# Fitting a nanobody to a Bacteroidaceae acyltransferase

This site on a Bacteroidaceae acyltransferase mixes nonpolar side chains, which favor burial, with charged and polar groups, which are costly to take out of water. A binder has to cover the former without leaving the latter short of partners.

Target sequence: MLSYNTQGNQFKCHGFLLHTSIKIRGKNNQLIIGKGVKINNAKIVISGTNNKLIIHENVVFHEGGRVKLEDEENLIEIGENSDFVDCFFAVSDCKSKVVIGRDCMFSAKIIIRNSDVHSILNEHNERINPARDTIIGDRVWVGYGVNILKGVHIGNDAVIGTQSVVAGDVFAGCVAVGNPAKVVKSGVHWCRERI

Starting nanobody: QVQLQESGGGLVQAGDSLRLSCAASGRTDSIIYVGWFRQAPGKEREFVAGINMRTGSTHYADFVKGRFTISRDNVKNTVYLQMNSLKPEDTAVYYCAAEALRPGSRRLYIEIYWGQGTQVTVSS

Modelled complex:
Amino acid sequence: MLSYNTQGNQFKCHGFLLHTSIKIRGKNNQLIIGKGVKINNAKIVISGTNNKLIIHENVVFHEGGRVKLEDEENLIEIGENSDFVDCFFAVSDCKSKVVIGRDCMFSAKIIIRNSDVHSILNEHNERINPARDTIIGDRVWVGYGVNILKGVHIGNDAVIGTQSVVAGDVFAGCVAVGNPAKVVKSGVHWCRERI
Amino acid sequence: QVQLQESGGGLVQAGDSLRLSCAASGRTDSIIYVGWFRQAPGKEREFVAGINMRTGSTHYADFVKGRFTISRDNVKNTVYLQMNSLKPEDTAVYYCAAEALRPGSRRLYIEIYWGQGTQVTVSS
Repeated sequence: MLSYNTQGNQFKCHGFLLHTSIKIRGKNNQLIIGKGVKINNAKIVISGTNNKLIIHENVVFHEGGRVKLEDEENLIEIGENSDFVDCFFAVSDCKSKVVIGRDCMFSAKIIIRNSDVHSILNEHNERINPARDTIIGDRVWVGYGVNILKGVHIGNDAVIGTQSVVAGDVFAGCVAVGNPAKVVKSGVHWCRERI
Repeated sequence: QVQLQESGGGLVQAGDSLRLSCAASGRTDSIIYVGWFRQAPGKEREFVAGINMRTGSTHYADFVKGRFTISRDNVKNTVYLQMNSLKPEDTAVYYCAAEALRPGSRRLYIEIYWGQGTQVTVSS
């Protein structure tokens, strides 16, 4: 089900959508869905001004998910061949991004943020918790129920264990678990096969 | 392109201190994270410490907490590992590694660069 206005908003889809709702509101927002993309049972809402959602080729949303992309000048970009069972991309505030590399494998009940949404103020009424870019590299495996908080960097080939809260960076080839997630192993890579 | 050069390794006695340096050259403004790793003979390479080059936030493996301190000098594009109270089990080749953002024709990539390593030997 598709609903959007024409105030400079752009929707380009070269993929396949099944049981998926798309709402694009506001001004000059972009949704670009690449070739071979399959999105099942998802809800995508883009609102505000100058926001972009770019989904590169062969990305799969297997069993649901949500995108809430709002406010101003925010970007979500998902690299080719990455797949997601059920992920919530919650992106708001301004001039910030969530970037995910290629060949990633994300499980279900995952939340990814760039922002705390609401303001925390100091004694002078100045906001002290701005949005920060969340950057996830290539070939990252994210387990069930993980929360990825604003501003974290997860390097290539990293593995995030089930139910973890990623509040700090995880270097490439590391396994991190817990709340907050901490590195427990390094120098690894993973594969989809049960060998 | 980013190039990394480690220095500061050597032979010391148990209880001594050493300071390792990792000097970065090339597109150093693209570096987002620098980590120290070590590999002892017959063992897997393991994470020691890391620093986020954008925020200054630091992370340490449990086995080195309290003895090692990672720091940076952004003017010199150098990351340091201060190693205090060294033990024979700290004997290893120490590597620095950097993760850097590289714009591609279609999207942003993360590249990983490794130094050549520097030997640290702690005699009993």

All structures here are models, and the effect of each change on binding is computed rather than measured. Numbering runs sequentially along each chain, not by an antibody scheme. Substitutions are always in the nanobody, and target residues are marked as such. Each step is compared with the template, the best design up to that point.

## 1. Glu99Tyr

Glu99, in CDR3, hydrogen-bonds to target His153 and the backbone of target Ala172, and lies against both residues and target Phe171. With tyrosine here, the predicted effect is strongly negative. No reliable binding pose emerges, so the cause is uncertain, but the starting design may depend on those hydrogen bonds or lack room for a ring.

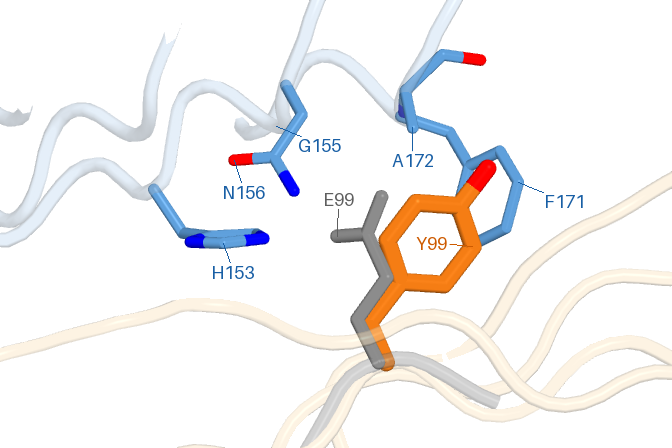
Glu99Tyr overlaid on the earlier pose, with the old side chain gray, the new one orange, and target His153, Gly155, Asn156, Phe171 and Ala172 blue. Each close-up shows one of several predicted models, with close polar atoms joined by dashes; the text goes by what most predictions agree on, which may be fewer bonds.

## 2. Leu101Lys

Lysine replaces a CDR3 leucine that rests on target Ile135. The predicted effect is negative by a wide margin, and the variant cannot be placed with confidence. A charged group is probably a poor partner for this nonpolar spot.

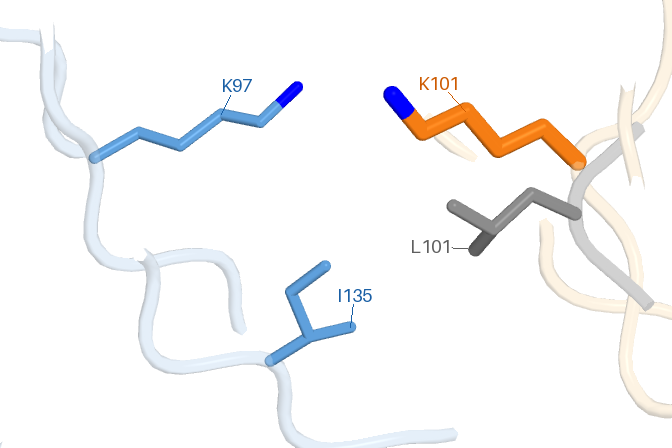
Leu101Lys beside target Lys97 and Ile135.

## 3. Glu99Ala

Alanine removes the carboxylate that bonds to target His153 and Ala172. The predicted effect is strongly negative, with no dependable pose. Since a small residue fares as badly as a large one, bulk alone is an unlikely explanation, and this template seems to rely on the glutamate's contacts.

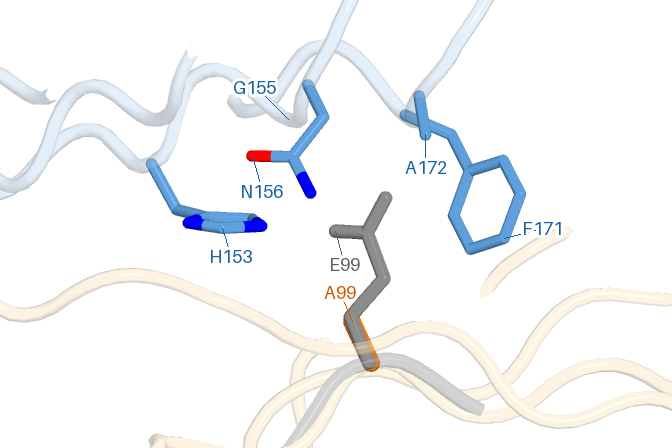
Glu99Ala overlaid on the earlier pose, near target His153, Gly155, Asn156, Phe171 and Ala172.

## 4. Ile110Leu

Ile110, in CDR3, touches target His153 and Asn156, with a backbone hydrogen bond to the latter. Its isomer leucine has a positive predicted effect and enters the template.

Leu110 keeps the backbone bond but sits against target Ile135 and Gly137. Elsewhere, Asn52 gains a hydrogen bond to target His153 and Arg54 a salt bridge to target Asp133, while target His56 trades a hydrogen bond from Arg106 for contact with Arg107. Moving the branch point away from the backbone may let the loop seat better.

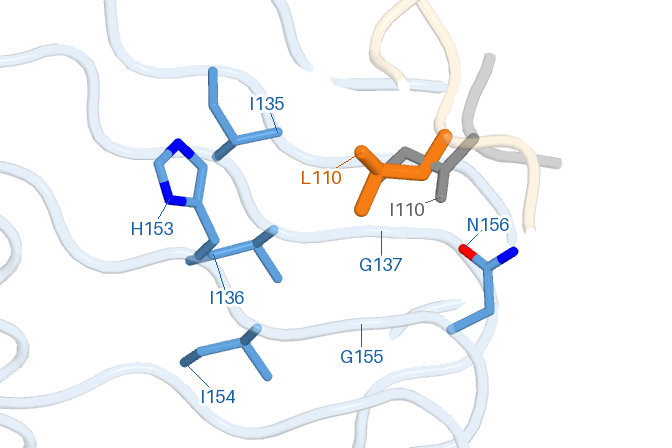
Ile110Leu among target Ile135, Gly137, His153 and Asn156.

## 5. Arg106Tyr + Leu110Ile

Arg106, in CDR3, forms salt bridges with target Glu57 and Glu80, and Leu110 covers target Ile135 and Gly137. Together the substitutions have a strongly negative predicted effect, leaving no trustworthy pose. The pair undoes the previous gain and removes a charge facing acidic residues, and both changes may contribute.

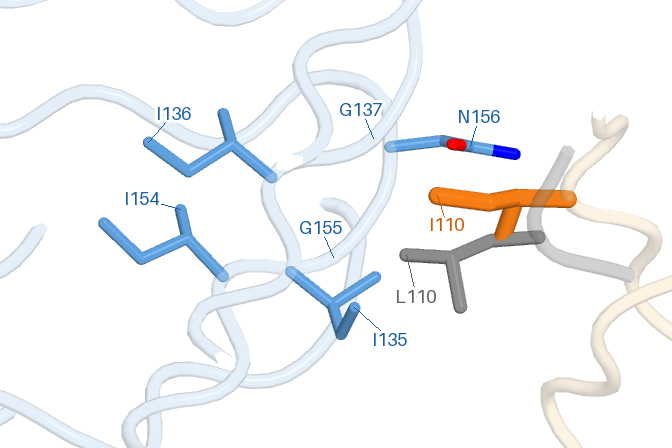
The Leu110Ile half of the pair, with target Ile135, Gly137 and Asn156.

## 6. Tyr33Met

Tyr33, in CDR1, lies against target Asp169 and Phe171. For methionine the predicted effect is positive, and the variant becomes the template.

Met33 retains both contacts and adds target His153. Framework Phe47 now reaches target Phe171 and Cys174, although Ala97 loses touch with that phenylalanine. A flexible nonpolar chain plausibly follows this surface more closely than a rigid ring.

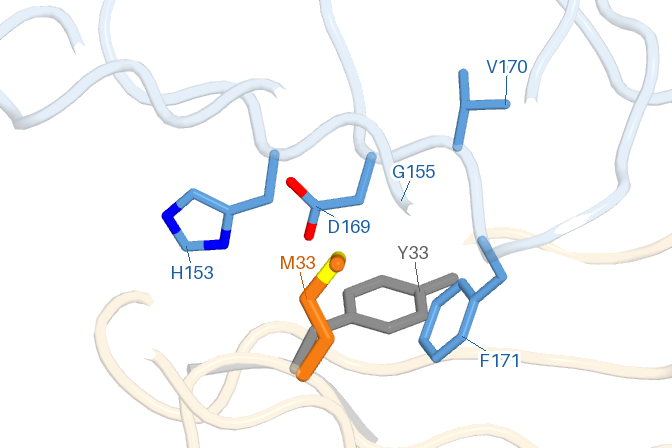
Tyr33Met next to target His153, Asp169 and Phe171.

## 7. Arg106His

In the current template, Arg106 pairs with target Glu57. Histidine gives a negative predicted effect. It only grazes target His56 and Glu77, and the salt bridge is gone, as are a few contacts elsewhere. Being shorter and mostly uncharged, histidine is probably unable to stand in for arginine.

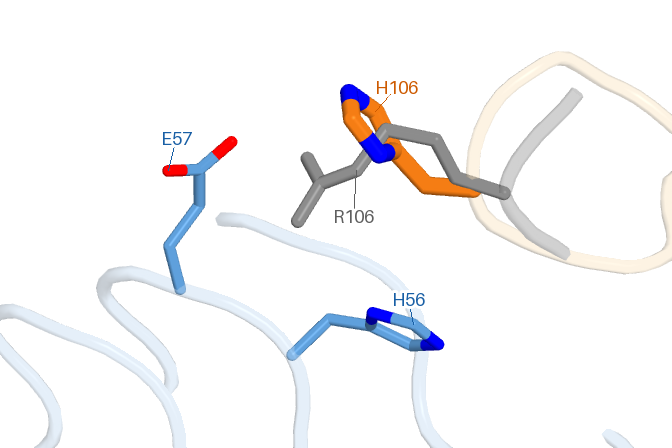
Arg106His near target His56 and Glu57.

## 8. Leu101Ile

This step swaps the leucine on target Ile135 for its isomer. The predicted effect is negative. Ile101 hardly reaches that residue, and Ile32 loses contact with it too. Taken with the lysine result, this suggests that position 101 needs leucine's shape as well as its nonpolar character.

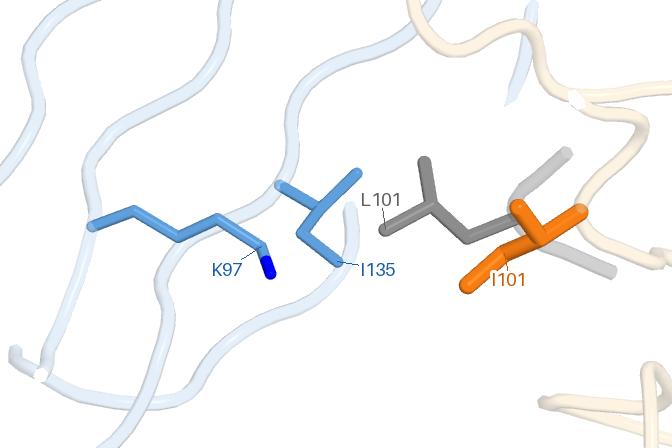
Leu101Ile with target Lys97 and Ile135.

## 9. Thr55Asn + Arg107Gly

Thr55, in CDR2, touches target Arg132. Arg107, in CDR3, forms salt bridges with target Glu80 and Asp138 and lies along target His56, Glu77 and the like-charged Arg102. The predicted effect of replacing both is strongly negative.

Asn55 finds no stable partner, Gly107 merely brushes target His56 and Glu77, and Leu108 loses its backbone hydrogen bond to target Glu77. The missing salt bridges are the likeliest cause, though neither substitution is tested alone.

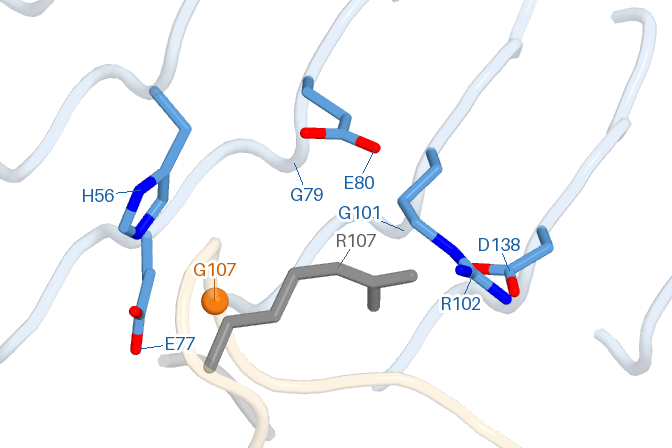
Arg107Gly amid target His56, Glu77, Glu80, Arg102 and Asp138.

## 10. Ile51Arg

Ile51, in CDR2, makes only glancing contact with target Phe171. With arginine the predicted effect is roughly neutral, so the template stays. Arg51 is just as marginal, and Thr55 loses contact with target Arg132. Position 51 appears to contribute little to the interface.

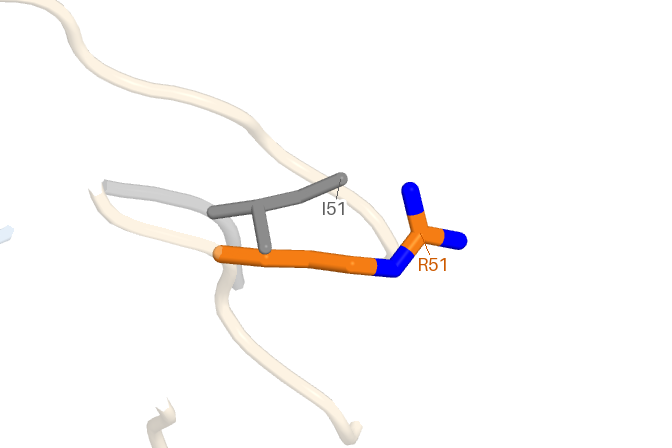
Ile51Arg, with no target residue near enough to draw.

## 11. Leu110Arg

Arginine takes the place of the leucine that covers target Ile135 and Gly137 and bonds through its backbone to target Asn156. The predicted effect is strongly negative. No reliable pose is available to inspect, but a long, charged side chain presumably fits badly where leucine makes nonpolar contact.

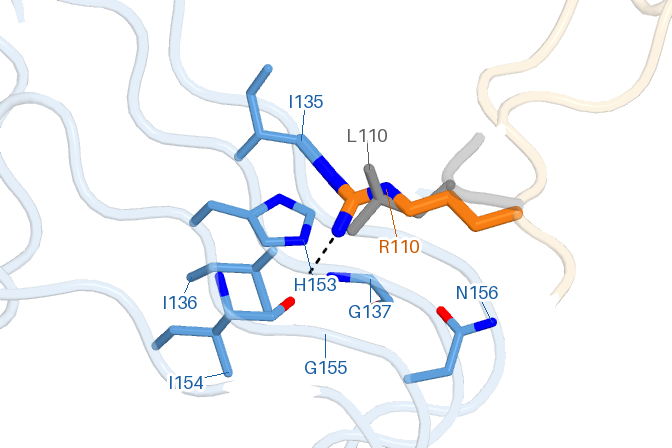
Leu110Arg beside target Ile135, Gly137, His153 and Asn156.

## 12. Leu108Thr

Leu108, in CDR3, rests on target Lys97 and Val99 and makes a backbone hydrogen bond to target Glu77. Threonine's predicted effect is negative. It scarcely meets target Glu77 and Val99, and the backbone bond disappears. The smaller, more polar residue probably cannot hold this stretch of loop against the target's strands.

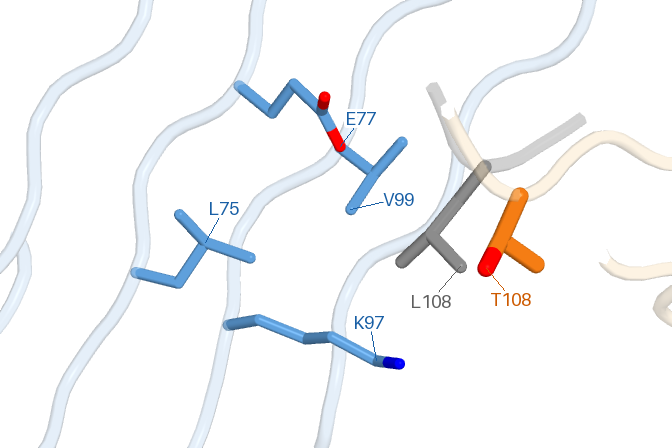
Leu108Thr facing target Leu75, Glu77, Lys97 and Val99.

## 13. Ile112Asp

Ile112, late in CDR3, is now only in faint contact with target Ala172. Aspartate brings a positive predicted effect and is carried forward.

Asp112 hydrogen-bonds to target Asn156, and Glu99 settles against target Ala172, while Arg54 gives up its salt bridge to target Asp133. The gain likely comes from turning an underused nonpolar group into a polar partner.

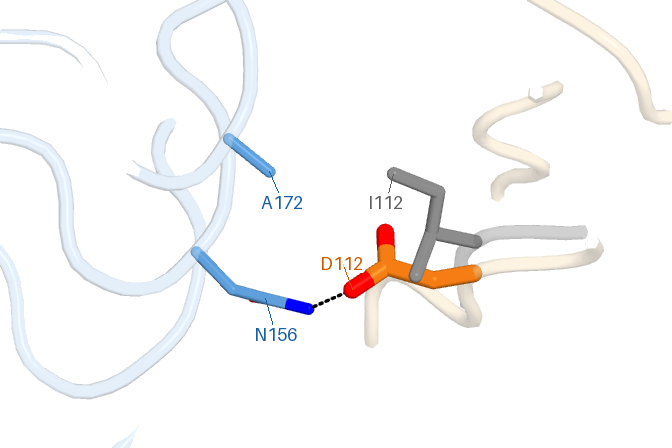
Ile112Asp with target Asn156 and Ala172.

## 14. Ile32Leu + Glu99Ala

Ile32, in CDR1, touches target Ile135 and His153, with a backbone hydrogen bond to the histidine. Glu99 lies against target Ala172 and bonds to its backbone. The combined predicted effect is positive, and both substitutions join the template.

Leu32 has the same partners as isoleucine and Ala99 has no steady ones, so the contacts do not explain the gain, and neither substitution can be credited alone. The contrast with step 3 shows that context matters. Glu99 no longer bonds to target His153 going into this step, and the other substitutions may make it dispensable.

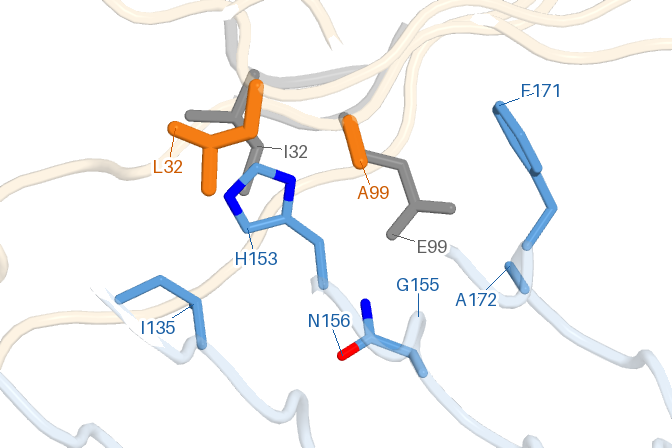
Ile32Leu + Glu99Ala near target Ile135, His153, Phe171 and Ala172.

## 15. Leu108Ser

Serine replaces the leucine that contacts target Lys97, Val99 and Glu77. Here the predicted effect is negative. Ser108 exchanges those contacts for a hydrogen bond to target Asp138, and Arg107 no longer rests on target Arg102. As with threonine, a small polar residue seems unable to make up for the lost packing, even with a new bond.

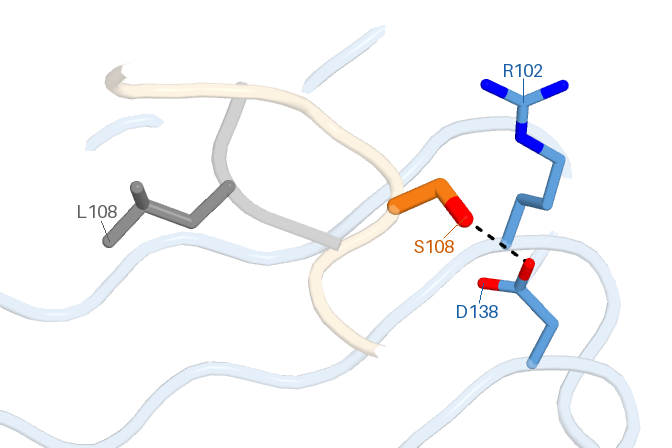
Leu108Ser with target Arg102 and Asp138, the old binder overlaid on the new pose.

## 16. Leu32Val + Arg107Ile

Leu32 sits on target Ile135 and His153, while Arg107 bridges to target Glu80 and Asp138. Changing both has a large negative predicted effect.

Val32 keeps target His153 but loses Ile135. Ile107 contacts target His56, Glu77, Gly79, Gly101 and Arg102 but cannot form salt bridges, and Leu108 loses its hold on target Glu77 and Val99. Nonpolar contact is probably no substitute for charge pairing here, although the shorter valine may share the blame.

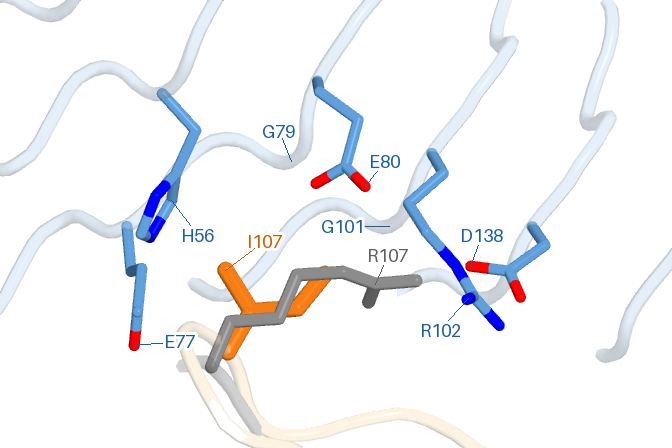
Arg107Ile among target His56, Glu77, Gly79, Glu80, Gly101, Arg102 and Asp138.

## 17. Thr55Asp

Aspartate replaces the threonine that touches target Arg132. The predicted effect is essentially neutral, and the template keeps threonine. Asp55 makes the same contact without forming a salt bridge, which may be why the opposite charge brings no benefit.

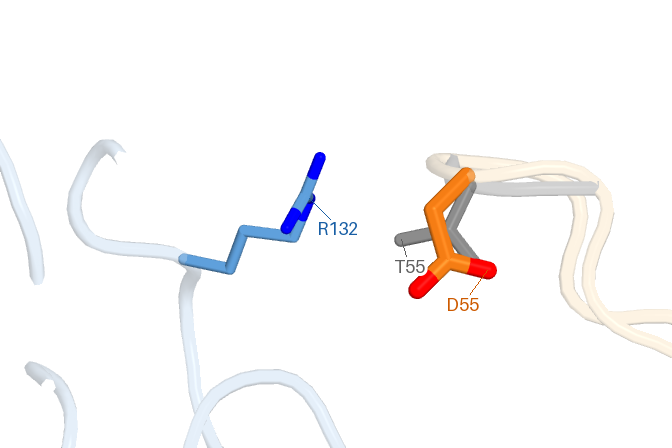
Thr55Asp beside target Arg132.

## The resulting design

The best design is that of step 14, carrying Ile32Leu + Tyr33Met + Glu99Ala + Ile110Leu + Ile112Asp. It is predicted to be far better than the starting nanobody, and its interface is modelled with confidence.

Final sequence: QVQLQESGGGLVQAGDSLRLSCAASGRTDSILMVGWFRQAPGKEREFVAGINMRTGSTHYADFVKGRFTISRDNVKNTVYLQMNSLKPEDTAVYYCAAAALRPGSRRLYLEDYWGQGTQVTVSS

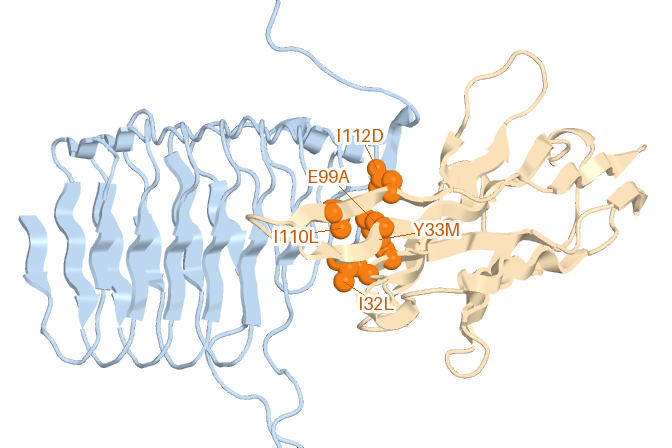
The whole final complex, with the target pale blue, the nanobody pale orange and the side chains that differ from the start as orange spheres.

## What this target wants from a binder

The predictions favor nonpolar side chains of particular shapes. Leucines at binder positions 32, 101 and 110 gather around target Ile135, and Leu108 covers target Lys97 and Val99. Flexible Met33 joins framework Phe37 and Phe47, both untested, around target Phe171.

Among polar groups, the models favor Arg106 facing target Glu57, Arg107 facing target Glu80 and Asp138, and Asp112 bonding to target Asn156. The case for Arg107 rests on paired substitutions only. In CDR2, the untested Asn52 and His59 hydrogen-bond to target Asp169, whereas single changes at positions 51 and 55 make little difference.

The predictions argue against positive charge or isoleucine at positions 101 and 110, small polar residues at 108, and removal of the arginine at 106 or 107. Position 99 depends on its surroundings: the starting design favors glutamate, and alanine is accepted only alongside the other retained substitutions.